# Mutating a minibinder against archease

The binder covered a mixed surface on archease from a Candidatus Bathyarchaeota archaeon: a helix with exposed hydrophobic side chains among charged and polar ones, bordered by strands and a loop.

Target sequence: MPKDPERGYKFLEHTSDAYVEAWAPTFEEAFVESANAFYQTMLSLENVQPKREEQIQVVGHDEKELLFNWLETLLLRFDIDGMAYSTFRINPISRRTPPLKLRATIGGEAYSREKHGAKVEIKGITYHLMTIDKHANRVTIRFILDL

Starting minibinder, 94 residues: EITLYDVYISEEKGYNVLMLGDIENSFYFVYRDFEKDVKIVIKRRGDEYYVFMRKKSEKKLIKITKEQYDELLELAKEGKLSEDEVKEIVKKNQ

Predicted complex (target, then binder):
């Protein structure tokens, strides 16, 4: 049996920040795994219930900017609006000429330290060491979360 | 419909992202200075306006007037927004 699941994420070794590797069969699914890793850095994602849904649109001039803005949107919702999300449904993304547009339905609830825990704080998303590698049936992304 | 603003001040400085995507259709305009490790977010939700500022682990969310919102947004679009400008503009309200 293969040791690696077809989709998932893991934290790579880094001295001071969270270095994430997320993978999935498709580009959109890899973005979902990046969101899972994002929340698991800060809180116990298994305790986040999708009590309400909202639709978001994220734009990027290339795939890395799209990933950056995707994660930045999640961070803004957390820091400013006190929301944490656990479900992500991303519509197929056009990969033609810029701007790229991502439309998603995300489900979550108000963050509560008592319910969801508090692991580490994310200060920001960075482009440092950000990569997107596409293979036959696998997209692998890597990025650093500034702690 | 959601509209995003991307304003690049320089390759070494901040960028701005305006995102809409909550239940009440909030607009965010993000300005980030990587050298000073400061993030400033200018937010509108309906007739309510806010500025959020993060410096390292310190966070502050301040309700502001439409005039302050317009002034901050103009500075951000011109790449001239800073922590000092936010403090100066917000100070005028109180």

All structures and binding outcomes here were predicted computationally, and none was measured. Each variant was made by mutating the current lead, the best binder up to that point, and was compared with it.

## I9K, M19I and D22P

Together, I9K, M19I and D22P were predicted to strengthen binding. K9 formed a salt bridge with target E65, while position 19 stayed out of contact. Proline gave up the salt bridge from D22 to target R77, but its neighbours took over: binder I23 packed against that arginine and binder E24 paired with its charge. The loop may have settled more favorably, though no single mutation could be credited. This variant became the current lead.

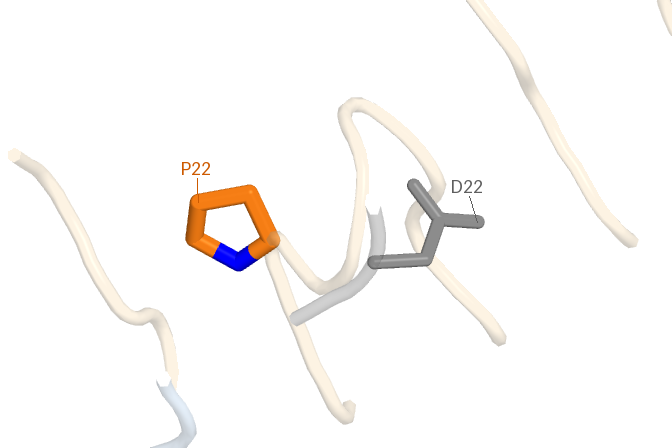
D22P, with the old binder laid onto the new pose, the old side chain gray and the new one orange; target residues, blue in close-ups, are too distant to appear here. Each close-up shows one of several predicted models, with close polar atoms joined by dashes; the text follows the consensus of the predictions, so the two can differ.

## E24Q, R54K and K59P

The variant carrying E24Q, R54K and K59P underperformed in silico. Q24 hydrogen-bonded to target E54 but surrendered salt bridges to target R52 and R77. K54 preserved most of the arginine's contacts, whereas P59 lost the bridges to target D79 and E121. Removing complementary charges at two sites probably outweighed the new hydrogen bond.

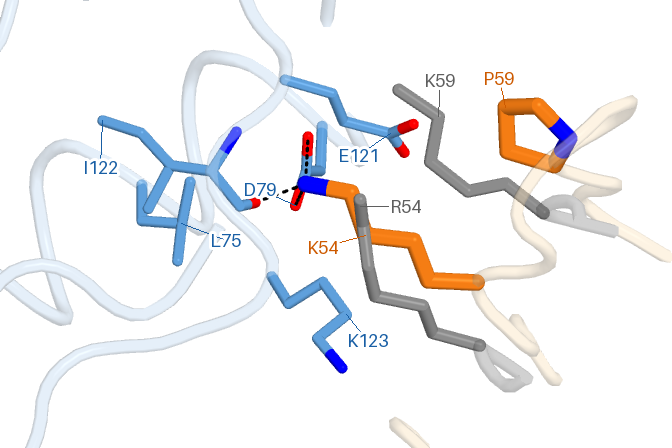
R54K and K59P beside target L75, D79, E121, I122 and K123.

## Y5E, R54M and L61A

With Y5E, R54M and L61A, the modelled interaction got weaker and the binder shifted. Methionine lay against target I80 but could not replace the arginine's salt bridges to target D79 and E121. A61 lost the leucine's contact with target I80, and E5 the tyrosine's with target V59.

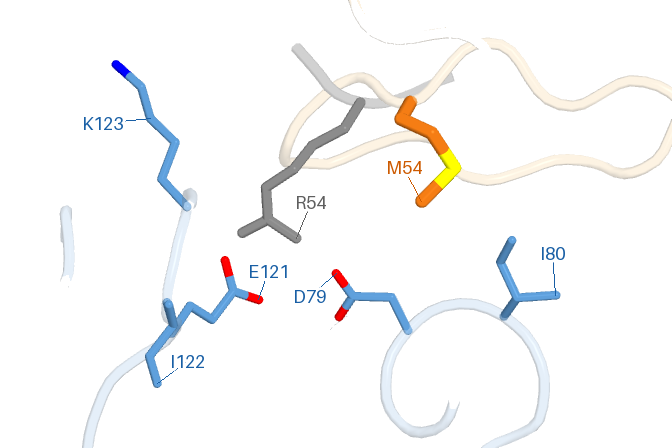
R54M among target D79, I80, E121, I122 and K123.

## L18N

L18N, in the first strand, was expected to enhance affinity. Leucine had rested against target N69, whereas asparagine hydrogen-bonded to it, suggesting that this amide preferred a polar partner. Binder P22 also gained a backbone hydrogen bond with target Q57, and binder R32 a salt bridge with target E72, although binder E24 lost its bridge to target R77. L18N joined the current lead.

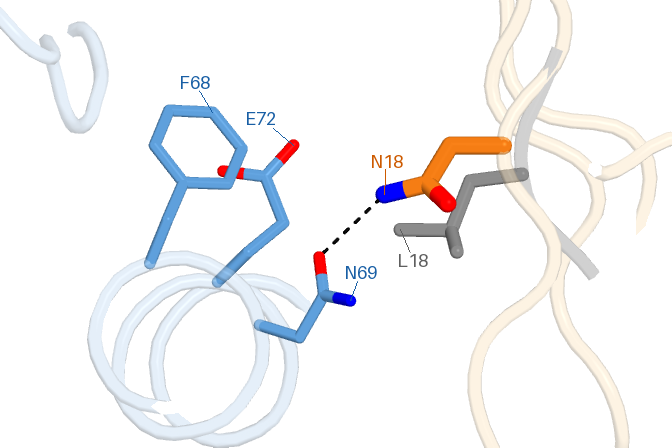
L18N facing target F68, N69 and E72.

## Y28R, R32N and K43H

Combining Y28R, R32N and K43H was predicted to weaken binding greatly. On the second strand, Y28 had packed against target L76, R77 and I80 and hydrogen-bonded to R77 and D81. Arginine still reached I80 and paired with D81, but placed a positive charge beside R77. N32 and H43 gave up salt bridges to target E72 and D81, respectively, which may have compounded the loss.

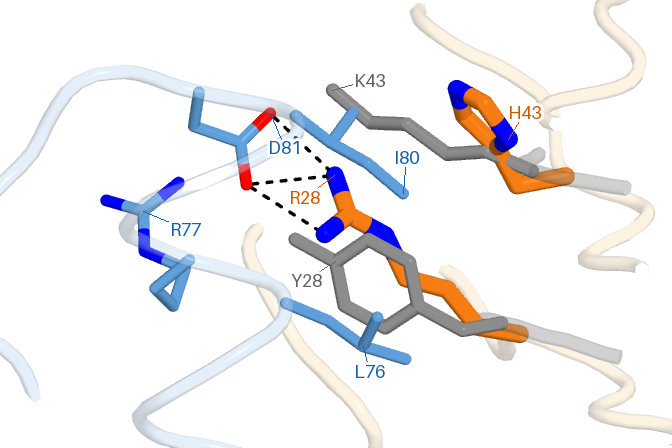
Y28R and K43H with target L76, R77, I80 and D81.

## S57D

S57D left predicted binding about the same and was not kept. The loop serine had only grazed target E121. Aspartate formed a salt bridge with target K123 but sat near the negative E121, so attraction and repulsion may have cancelled.

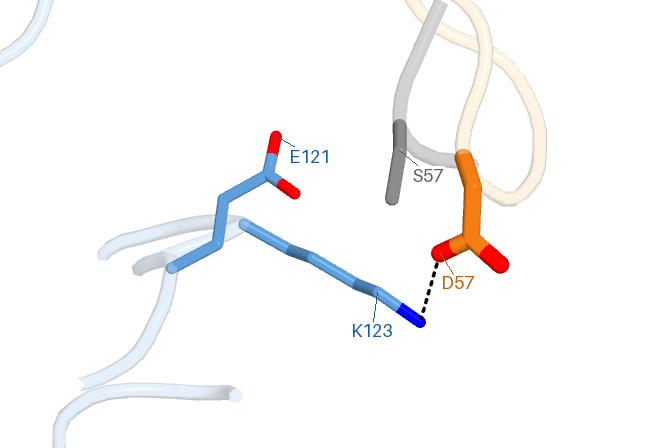
S57D near target E121 and K123.

## F29V, I42L and K56G

The variant with F29V, I42L and K56G was predicted to bind worse. V29 met target L76 in a shifted pose, position 42 stayed out of contact, and position 56 remained marginal. Binder N18 and L20 lost their contacts with target N69, which new contacts from binder Y15 and V17 apparently did not make up for.

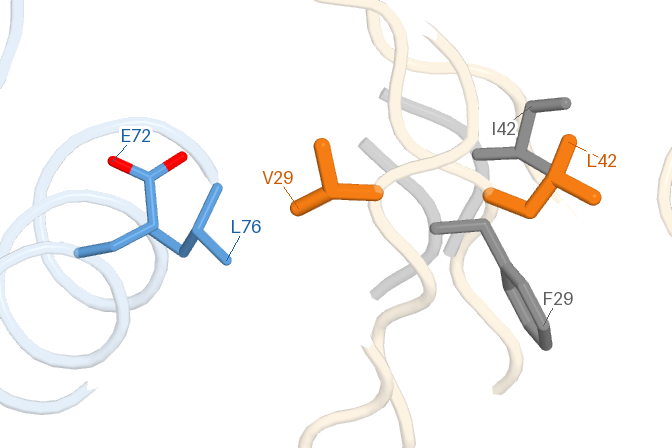
F29V and I42L with target E72 and L76.

## N18I, Y28V and D37I

N18I, Y28V and D37I together were expected to reduce affinity. I18 could not supply the hydrogen bond to target N69, and the short V28 merely brushed target E72 and L76, losing the tyrosine's packing and hydrogen bonds. Position 37 had no stable contact before or after. The binder shifted, plausibly because two attachments to the helix had gone.

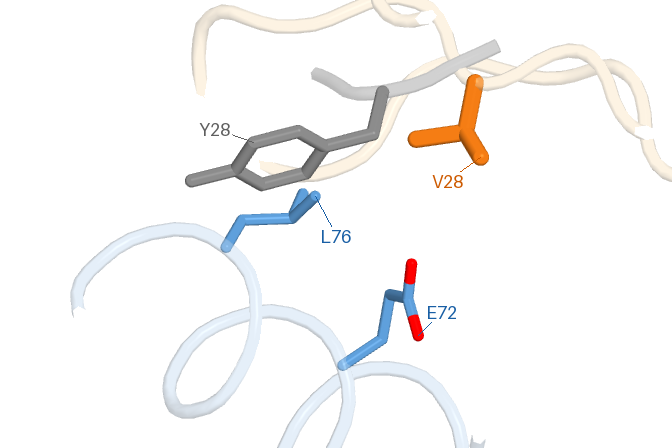
Y28V near target E72 and L76, with the old binder laid onto the new pose.

## Y5R

Y5R performed much like the current lead in silico and was set aside. Neither side chain at this loop position engaged the target consistently, so the added charge had no evident partner.

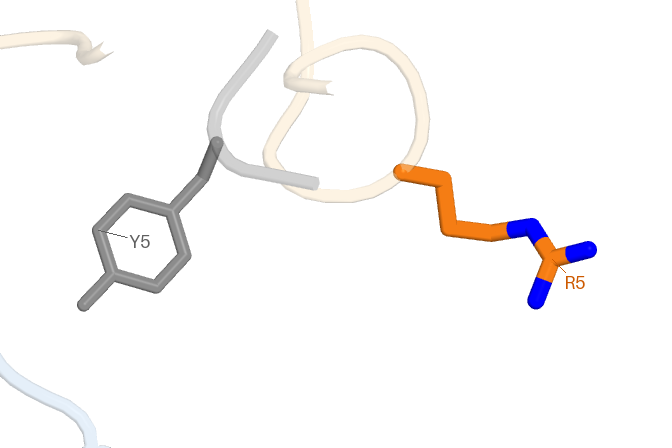
Y5R, with the old binder overlaid on the new pose and no target residue near enough to draw.

## V30P

V30P made the modelled interaction far weaker. Valine had only skimmed target E72 and L76, yet with proline the binder adopted a different pose. Proline lacks a backbone amide hydrogen and fits poorly within a sheet, so it probably distorted the strand carrying binder Y28 and R32.

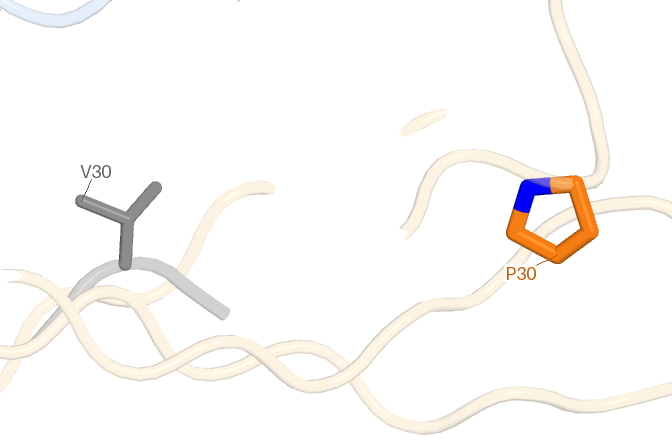
V30P, with the old binder superimposed on the new pose and no target residue in range.

## E24A, D37Y and K43L

The combination of E24A, D37Y and K43L underperformed in silico. A24 retained little of the glutamate's packing against target E54 and R77, L43 lost the salt bridge to target D81, and Y37 found no partner. Binder R45 took up D81, but binder Y28 lost its hold on target R77, so the repair appeared incomplete.

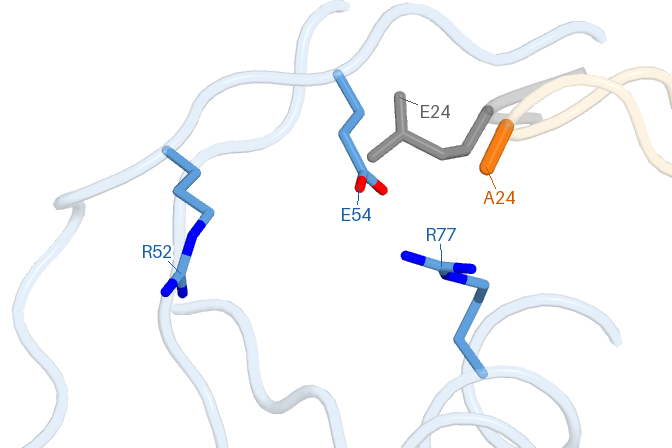
E24A beside target R52, E54 and R77.

## E74K

E74K made no appreciable difference to predicted affinity and was not retained. The charge reversal lay in the binder's first helix, where neither residue made lasting contact with the target.

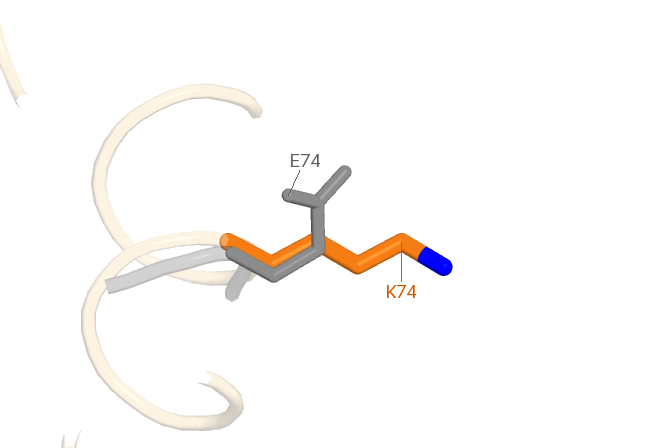
E74K, with no target residue close enough to show.

## P22A, E24D and S57F

P22A, E24D and S57F were jointly predicted to weaken binding. A22 kept the backbone hydrogen bond to target Q57, D24 added one to target Q55, and F57 lay against target E121 and K123. However, hydrogen bonds from binder N18 to target N69 and from binder Y28 to target R77 disappeared. Those bonds to the helix may have mattered more than the gains around it.

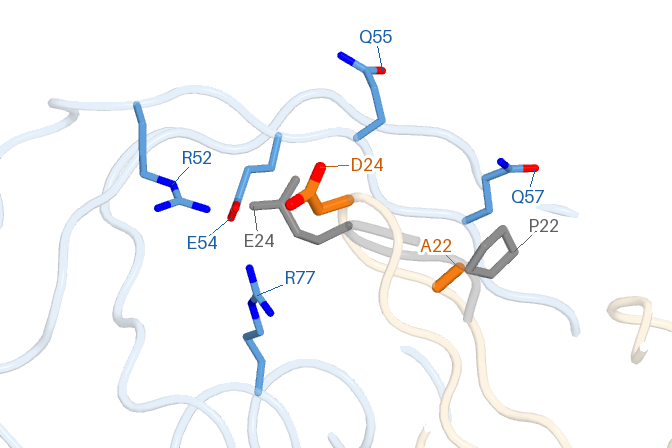
E24D and P22A alongside target R52, E54, Q55, Q57 and R77.

## I23P, F52L and S57E

A variant bearing I23P, F52L and S57E was predicted to bind far worse. P23 lost the isoleucine's packing against target I56 and R77. L52 reached target I80 but no longer D79, and E57 brought a like charge near target E121. The binder shifted, and any of these changes could have contributed.

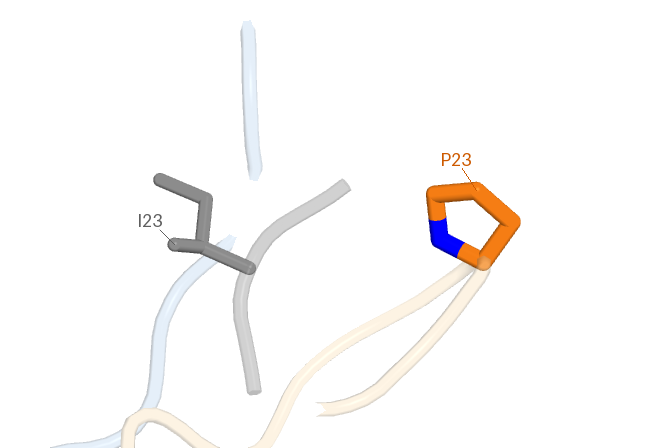
I23P, with the old binder placed on the new pose and no target residue close enough to draw.

## Y5M

With Y5M, the modelled interaction stayed about as strong, and the current lead was retained. Methionine, like tyrosine and arginine before it, found no regular partner on the target. Binder E11 drew near the similarly charged target E65, without evident cost.

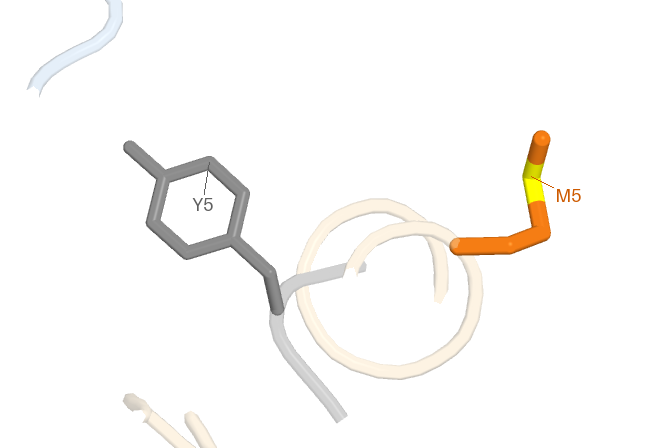
Y5M, with the old binder laid over the new pose and no target residue near enough to appear.

## Y28R

Y28R alone was expected to reduce affinity sharply. The tyrosine's contacts with target L76, R77, I80 and D81 vanished, and arginine found no stable replacement. As the binder shifted, its F27 moved onto the patch, while its N18 and P22 lost their hydrogen bonds. This isolated the value of Y28, whose ring and hydroxyl likely suited a site both hydrophobic and polar.

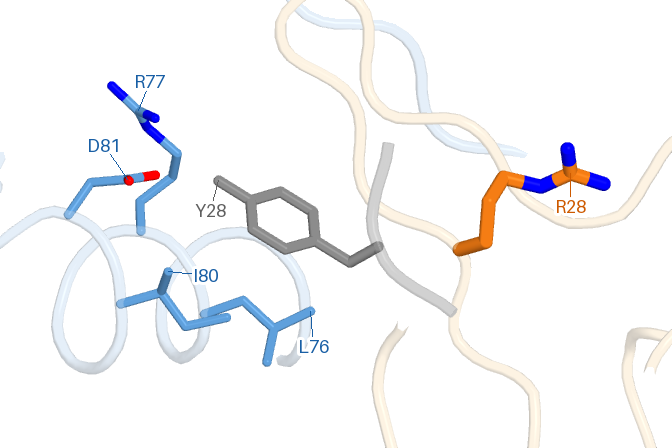
Y28R with target L76, R77, I80 and D81.

## Y5E, S26D and K43A

Y5E, S26D and K43A together underperformed by a wide margin in silico. A43 lost the salt bridge to target D81, D26 lost the serine's faint contact with target R77, and position 5 remained unengaged. The pose shifted, breaking the hydrogen bonds from binder N18 and P22. The missing lysine was a plausible cause, though it was never removed alone.

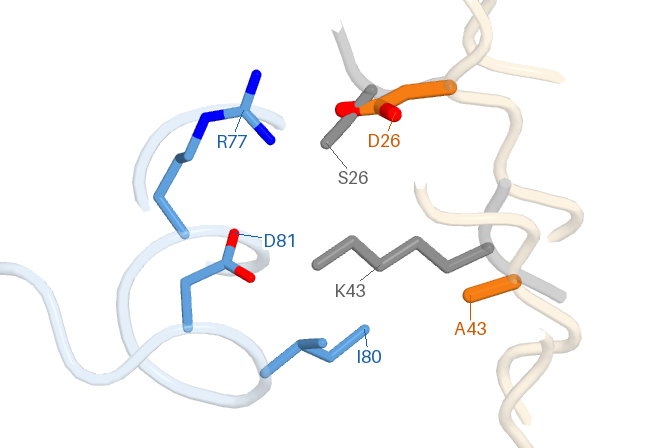
K43A and S26D with target R77, I80 and D81.

## L61R

L61R, in the fifth strand, was predicted to weaken binding. Arginine kept the leucine's packing against target I80, hydrogen-bonded to that residue's backbone and formed a salt bridge with target D81. Binder E24 also regained its bridge to target R77. These apparent gains did not explain the result.

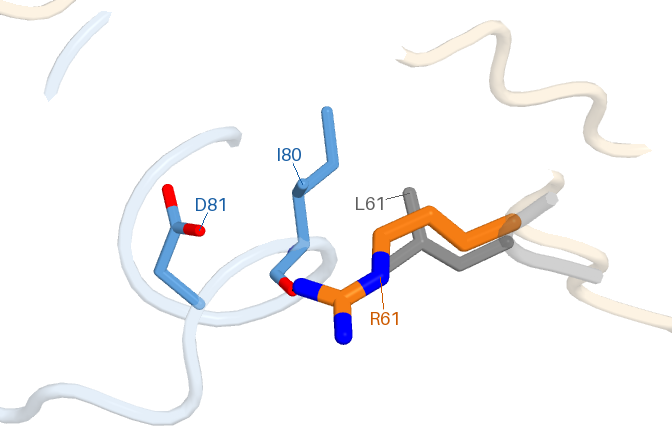
L61R beside target I80 and D81.

## The design with I9K, L18N, M19I and D22P

The best design overall carried I9K, L18N, M19I and D22P. It was predicted to bind far better than the starting minibinder, through a confidently modelled interface.

Final sequence: EITLYDVYKSEEKGYNVNILGPIENSFYFVYRDFEKDVKIVIKRRGDEYYVFMRKKSEKKLIKITKEQYDELLELAKEGKLSEDEVKEIVKKNQ

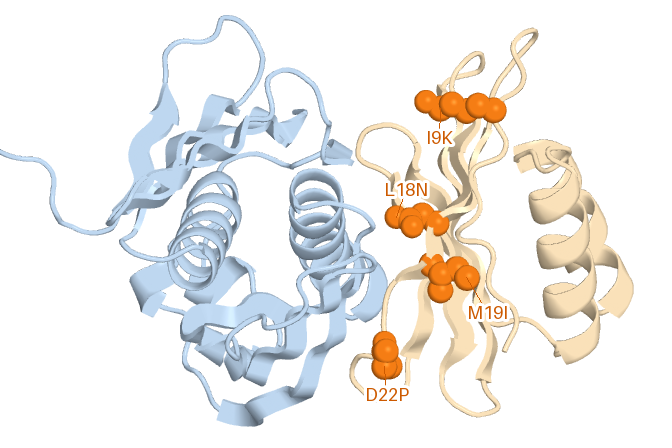
The whole final complex, with the target pale blue, the binder pale orange and the side chains that differ from the start as orange spheres.

## What this target wants from a binder

The predictions favored a sheet laid across the target helix, with binder Y28 at its centre, packing against target L76, R77 and I80 and hydrogen-bonding to R77 and D81. Hydrophobic side chains at binder V41, F52 and L61 surrounded target I80. Further along the helix, target N69 was better served by asparagine than by leucine at binder position 18, with binder L20 packed alongside. The loop holding binder P22 and I23 reached the neighbouring target strand at Q57 and I56.

Around this core, the favored design met acidic residues with long, positive side chains: binder R32 and K39 for target E72, binder K43 for target D81, and binder R54 and K59 for target D79, with R54 also reaching target E121.

The predictions argued most clearly against arginine at binder position 28 and proline at 30. Variants that removed the positive charges also fared worse, though each carried other mutations. Extra salt bridges were no guarantee of improvement, since S57D changed little and L61R lowered predicted affinity. Binder positions 5 and 74, outside the final interface, tolerated the single mutations tried.